Sequence variants of a minibinder against Euzebya WhiA

Target, the probable cell division protein WhiA from Euzebya (possibly one domain of it): MSLTVALREELAHIEDVGTARRLAEARAMVDLAGTLRVRGSDTGPNVSVVVRCAVGAVARRLRGTLVDVAGVPPGLARRQGGNLRGGDAYLVDVAGDALHVLGVLDDDGRPVRRRPEDIDPTEGYLAGGLMVAGTLSGVNAPVHLEIRTPDDRRAAELSPLVPASAVVGDRIVVKSGDAVAELLAVVGAHQTFLAFDGGRMRRELRRKVTRAVNADRANLRRATAAAGAHITAIEHLVAVLGWDGLPEDLADVALARVANPEASLTELGELLDPPVGKATVHRRLKRLIVLAEDA

Starting design, a minibinder of 86 residues: GPRILLLPDGNEITVDPPFKLSEMKVVVELLLDFFGYVGNDQDELLDDLIVDVVVAPDSDAEDEADRTYIVNVILAGKPYEFTLYP

Predicted complex (target, then binder):
């Protein structure tokens, strides 16, 4: 099970959080995952918002909140996956009375936009956002949490509420393990926090090992590429000038490199008679490359 | 079935029957408020809102419900183009 699904399921099942938090959750779901729907009527257009939930428990939590606070059950529909906006989805149709209770519409039925910072409690708003728009990288991947918003303006408004987040297009992104752990604790996702924290410690150990291995691989690739360039230059010079045409000190290094294509510069220097240091070997090989370019 | 009004920034609105194209200006006002193109204290920008609905150049359907429309919007002198799909 992905940590994203685990997070969304856990948040959707937190009980006894109070009405204020339930409303803040629902407002975030409308704000971040809502699509405006307009229907005609004899009295003019009616407004609703369809909230798309990837997790059924999230849709049921939203519906339950709206029943409890507005007294009007929203429409609930299931849509199986298609090419539009990913896989299976649960759609919650939030009608005008519920939108008014959430503060989305004013008394005249017109939309009223409030900034995320004005919606209390903040942990409820963030929990709602995570339930419908949050993704969290798996335990085997680098730390990455994001919350998708409808556009870059909405991402910029949300980012100040999430410490260590950065705006990337229509998303806010958190790459600090400590900041992700703090967010999970704040919203009350305790089981996701434990899974994330344990996975983070294992991944930090793997990253430390991987960085050590990658540094060794980068050094090996650089040495192998350099050896190829040396050998190419030497072969060119020998084809043009012959071995006898090379300066004596360069001929010795050239023979050592060709015979030992995997040798380090220190090792090449040790193969010479008399032995020379790494810096001398480097200089002589560089002279061979320069000579090859001139020939 | 439901029609889709696509905004230039990729936002979508579902428009369900019964719906009259003559109501499009009211719909545009609602979506401008909803998506925050007009701030809560900027209602006067809507006083000069121009909304014009034309049949899309590549639409050849005879029935109104099957046509694609271009919704030309001028807000504060700036043009926007929305598309209404069948």

The site on the target centred on strand residues Gly34 to Gly40, together with Pro45, Val47 and Val49. Beside them lay the loop from Gly109 to Arg113, the loop residues Pro150 and Asp151, and the helical Arg153. The surface thus combined backbone groups available for hydrogen bonding, nonpolar side chains and several arginines.

All structures and effects on binding below are computed estimates, presumably reasonable, and none was measured. Each trial mutated the best design so far and was compared with it. The starting design could not be placed on the target with confidence.

Trial 1 changed isoleucine 13 to phenylalanine, in the binder's second strand, and proline 18 to histidine, in a loop. The variant underperformed the starting design in silico. Neither design had a reliable binding geometry, so contacts could not explain the difference, and neither mutation was kept.

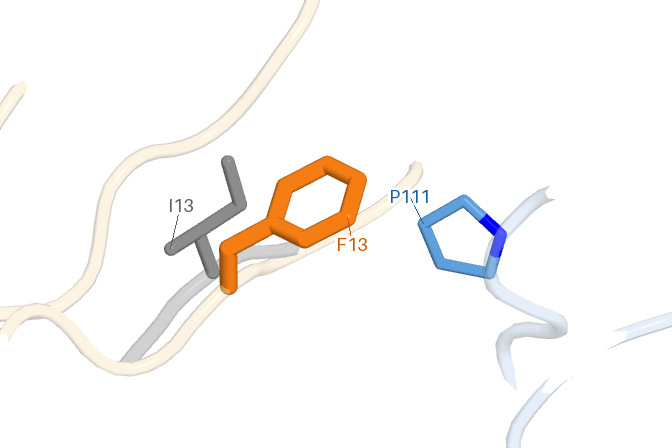
Isoleucine 13 to phenylalanine near target Pro111, with the old binder laid onto the new pose, the old side chain in gray, the new one in orange and the target in blue. Each close-up shows one of several predicted models, with close polar atoms joined by dashes; the discussion ignores those that don't recur across predictions.

Trial 2 changed leucine 31 to alanine in the binder's first helix, a mutation expected to enhance affinity greatly. Ala31 had no consistent contact with the target, so the benefit was probably indirect. A bulky leucine here may have kept the helix from settling against the target or against the rest of the binder, whereas alanine takes little room and suits a helix well. This variant became the best design so far.

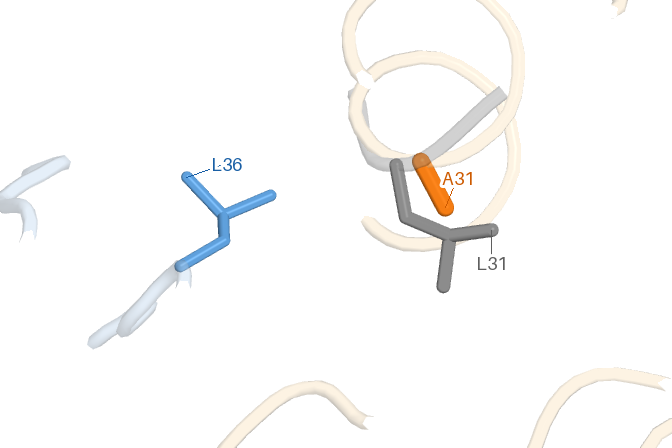
Leucine 31 to alanine, shown with target Leu36.

In trial 3, two binder loop residues were mutated, tyrosine 37 to glutamate and asparagine 40 to glutamate. The result was expected to be a much weaker binder. Tyr37 had only grazed target Arg153, and Glu37 formed a salt bridge with it, but binder Asp9 lost its own bridge to that arginine. Asn40 had hydrogen-bonded to the backbone of target Arg113, whereas Glu40 merely brushed target Val112. One salt bridge thus seemed to have been traded for another, with the added cost of bringing more charge to the interface. The two effects could not be separated, and both mutations were discarded.

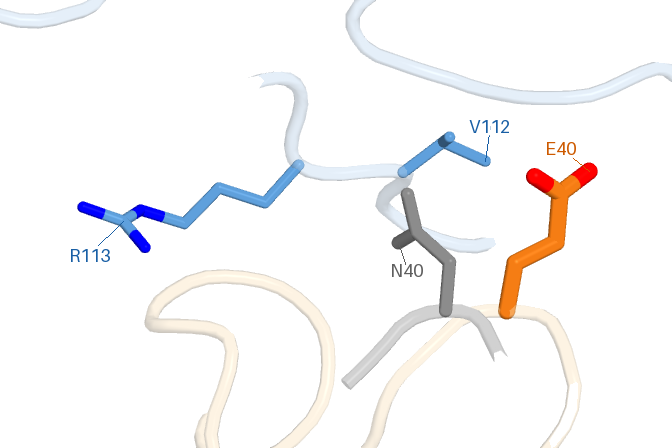
Asparagine 40 to glutamate, shown with target Val112 and Arg113.

Trial 4 changed isoleucine 13 to valine and outperformed the best design so far in silico. Both side chains rested against target Leu36, so the contacts offered no clear explanation. Valine retains the branched shape that suits a strand while being one carbon smaller, which may have eased the fit. Val13 was carried forward with Ala31.

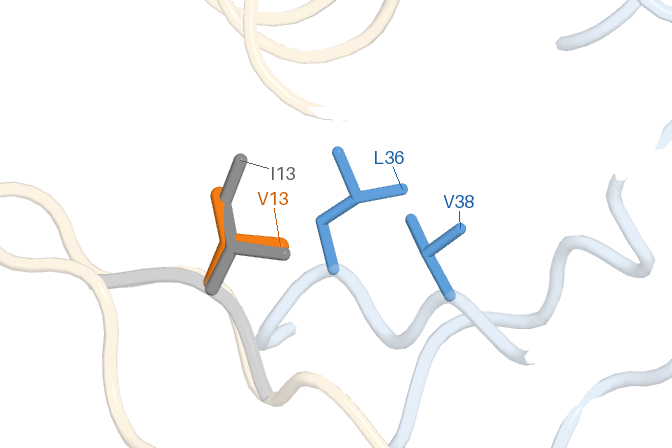
Isoleucine 13 to valine, shown with target Leu36 and Val38.

Trial 5, phenylalanine 19 to valine in a binder loop, left the expected affinity about the same. Phe19 had made no lasting contact, while Val19 lay against target Val38 and Arg39. Elsewhere, binder Glu23 took over from Leu30 against target Pro45, and the backbone hydrogen bond between binder Pro18 and target Gly40 disappeared. Gains and losses may have cancelled, and Phe19 was retained.

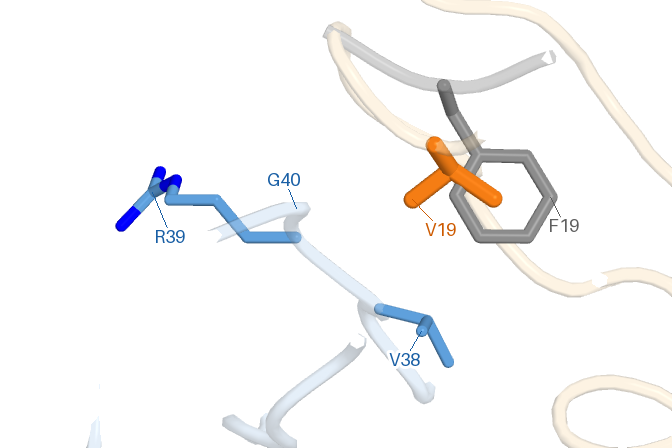
Phenylalanine 19 to valine, shown with target Val38, Arg39 and Gly40.

Trial 6 changed valine 26 to glutamate in the first helix, and the variant performed comparably in silico. Val26 had packed against target Pro45, which Glu26 scarcely reached. Binder Val13 and Phe35 gained contacts with target Val38 and Leu36, respectively. Target Arg39 gained a hydrogen bond to the backbone of binder Pro17 but lost its salt bridge with binder Asp16. Close nonpolar packing at position 26 appeared dispensable, and the mutation was not adopted.

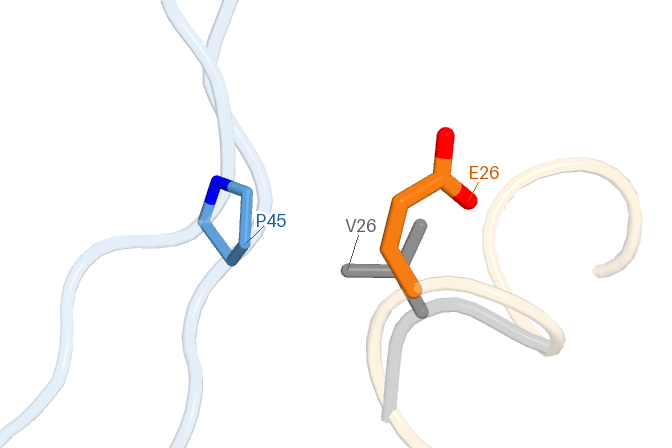
Valine 26 to glutamate, shown with target Pro45.

In trial 7, asparagine 40 to glutamine was expected to have little effect on affinity. The longer amide gave up the hydrogen bond and packing with target Arg113 and only skimmed target Val112, Arg113 and Arg114, while binder Tyr37 settled against target Arg153. This suggested that losing the hydrogen bond was not enough to explain trial 3. Asn40 stayed.

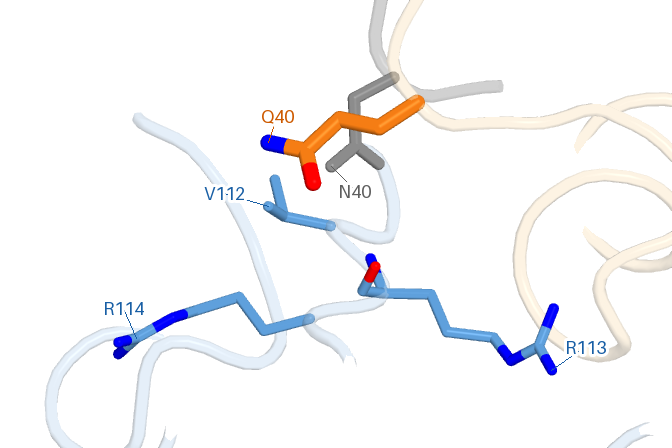
Asparagine 40 to glutamine, shown with target Val112, Arg113 and Arg114.

Trial 8 combined tyrosine 37 to aspartate with leucine 46 to phenylalanine, in the binder's second helix. Together they were expected to reduce affinity. Asp37 contacted target Arg153 more fully than the tyrosine had, position 46 remained at the fringe of target Arg110, and binder Asn40 lost its hydrogen bond to target Arg113. As in trial 3, an acidic residue at position 37 may have disturbed the loop, although the phenylalanine could also have been responsible. Neither was kept.

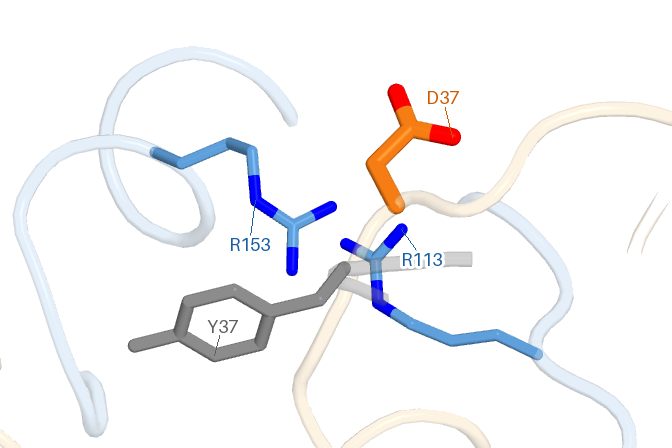
Tyrosine 37 to aspartate, shown with target Arg113 and Arg153.

Trial 9 changed tyrosine 37 to tryptophan and roughly matched the best design so far in silico. The larger ring touched target Arg153 just as lightly, and binder Phe35 gained a contact with target Leu36. Either aromatic residue seemed acceptable here, and the tyrosine remained.

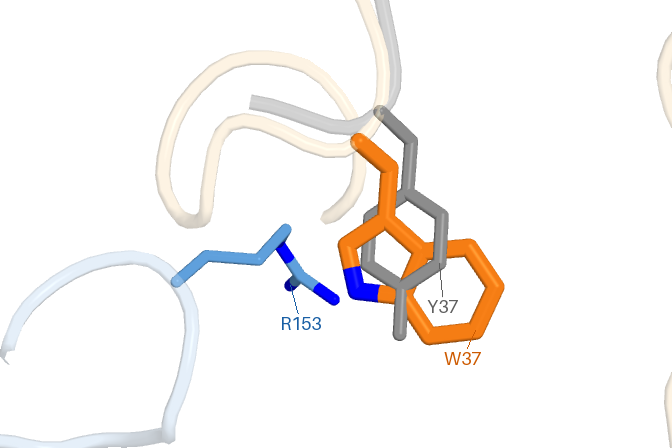
Tyrosine 37 to tryptophan, shown with target Arg153.

Trial 10 changed alanine 31 back to leucine and asparagine 40 to glutamate. This variant underperformed in silico by a wide margin. Leu31 pressed against target Leu36, which Ala31 had at most brushed, and neighbouring binder Leu30 lost its contacts with target Val38, Pro45 and Val47. Binder Phe19 now met target Val38, and binder Glu23 and Val27 met target Pro45, suggesting that the helix had shifted. Glu40 meanwhile lost the asparagine's hold on target Arg113 and sat near the like charge of target Asp118. Crowding, consistent with trial 2, and repulsion could both have contributed. The pair was rejected.

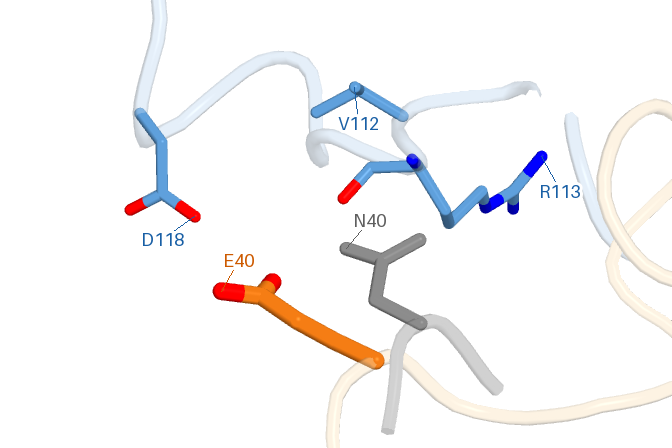
Asparagine 40 to glutamate, shown with target Val112, Arg113 and Asp118.

Trial 11, proline 18 to arginine, gave a design expected to be a weaker binder. The backbone hydrogen bond to target Gly40 gave way to a faint contact. Binder Asp16 also lost its packing against target Arg37 and its salt bridges with Arg37 and Arg39, although binder Phe19 gained contacts with target Val38, Arg39 and Pro45. The Gly40 bond had been lost without penalty in trial 5, so the disruption at Asp16 was the likelier cause, perhaps brought on by a more flexible, positively charged loop near the target's arginines. Pro18 was retained.

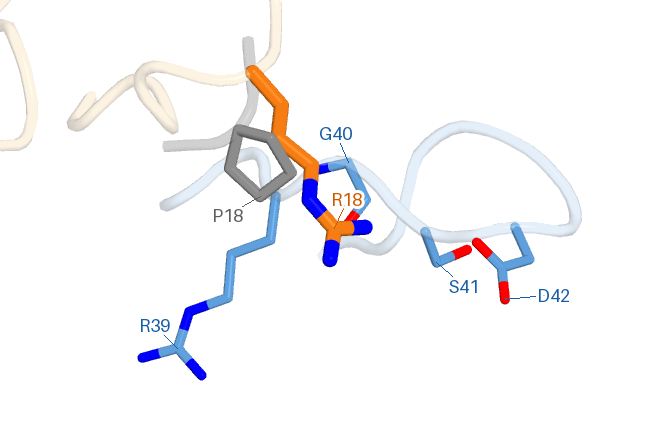
Proline 18 to arginine, shown with target Arg39, Gly40, Ser41 and Asp42.

Trial 12 paired glutamate 12 to aspartate, in the second strand, with leucine 30 to valine, in the first helix. Expected affinity was essentially unchanged. Either acid lay at the margin of target Thr35 and Leu36. Binder Val30 kept the leucine's contacts with target Val38, Pro45 and Val47 and added Leu36 and Pro111. Binder Val13 and Phe35 also gained packing, while Pro18 lost its bond to target Gly40. A smaller nonpolar residue apparently served this patch too, but the additional contacts brought no advantage, and neither mutation was carried forward.

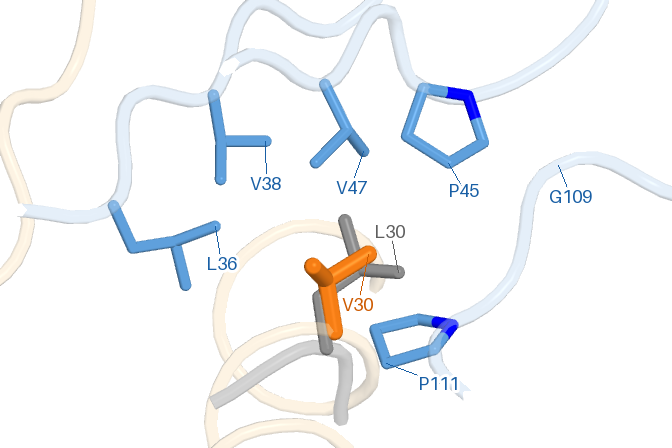
Leucine 30 to valine, shown with target Leu36, Val38, Pro45, Val47 and Pro111.

With valine 26 to tryptophan, trial 13 yielded a binder of similar expected strength. Trp26 kept the contact with target Pro45 and extended to target Val38. Since valine, glutamate and tryptophan all fared alike, this position probably lay at a permissive rim of the interface. Val26 was left in place.

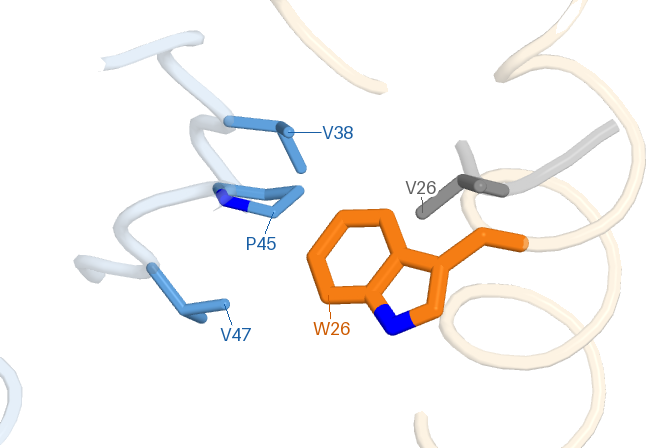
Valine 26 to tryptophan, shown with target Val38, Pro45 and Val47.

Trial 14 changed aspartate 33 to arginine and phenylalanine 35 to tyrosine, both in the first helix. The variant was expected to be a much stronger binder. Phe35 had only skirted target Arg113 and Arg154. Tyr35 packed against target Leu36 and hydrogen-bonded to its backbone, while its own backbone bonded to target Arg153. The backbone of binder Phe34 switched its hydrogen bond from target Arg154 to Arg113, and binder Tyr37 came to rest on target Arg153.

Arg33 kept the aspartate's contact with target Pro111 but exchanged a salt bridge with target Arg110 for packing against it, despite their like charges. The tyrosine hydroxyl may have anchored the helix, and the long arginine side chain may have added useful surface, but neither mutation was tested alone. Both entered the best design so far.

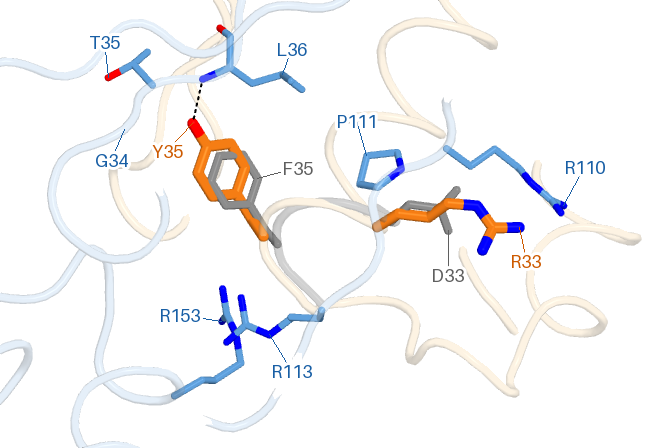
Phenylalanine 35 to tyrosine and aspartate 33 to arginine, shown with target Leu36, Arg110, Pro111, Arg113 and Arg153.

Trial 15 combined phenylalanine 19 to valine with tyrosine 37 to tryptophan, and performance in silico hardly moved. Phe19 had lightly touched target Val38 and Gly40, whereas Val19 packed against target Val38 and Arg39. Trp37 met target Arg153 more loosely than the tyrosine had, and binder Pro18 stayed against target Gly40 without its hydrogen bond. The result agreed with trials 5 and 9, and neither mutation was kept.

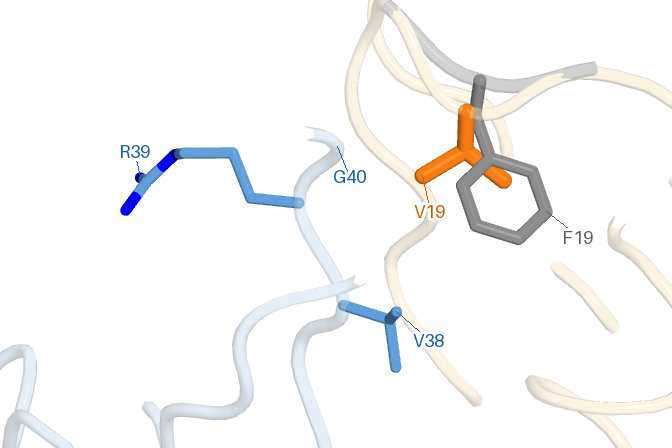
Phenylalanine 19 to valine, shown with target Val38, Arg39 and Gly40.

The best design overall came from trial 14 and differed from the start by Val13, Ala31, Arg33 and Tyr35. It far outperformed the starting design in silico, and its interface was predicted with confidence.

Final design: GPRILLLPDGNEVTVDPPFKLSEMKVVVELALRFYGYVGNDQDELLDDLIVDVVVAPDSDAEDEADRTYIVNVILAGKPYEFTLYP

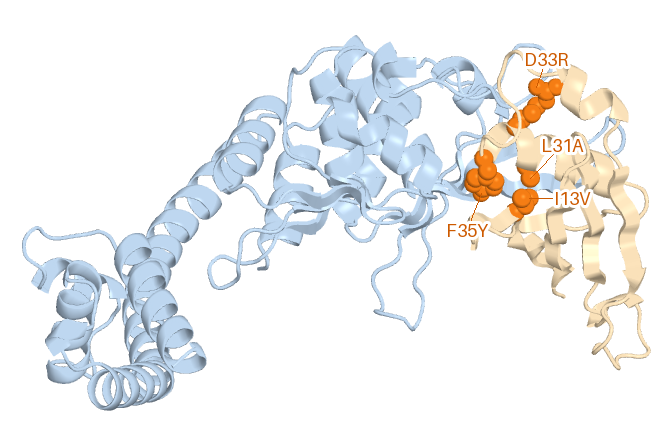
The whole final complex, with the target in pale blue, the binder in pale orange and the side chains that differ from the start as orange spheres.

Overall, the predictions favored a binder that paired a strand with the target's strand and laid a helix over the adjoining nonpolar patch. In the strand, binder Thr14 and Asp16 made backbone hydrogen bonds along target Leu36 and Val38, and the acidic side chain of Asp16 bridged target Arg37 and Arg39. Valine was preferred to isoleucine at position 13, and proline to arginine at 18. In the helix, the favored pattern was an aliphatic residue at 30, a small one at 31, Phe34 against target Leu36, Val49, Val104 and Pro111, and Arg33 together with Tyr35. At the edges, binder Asp9 and Asn11 made polar contacts with target Arg153 and Asp151, respectively, and the predictions accepted an aromatic residue at 37 and a neutral amide at 40. Binder positions 19 and 26 tolerated the substitutions tried. The predictions disfavored leucine at 31 and arginine at 18 and, less certainly because these appeared only in paired mutations, acidic residues at 37 and 40.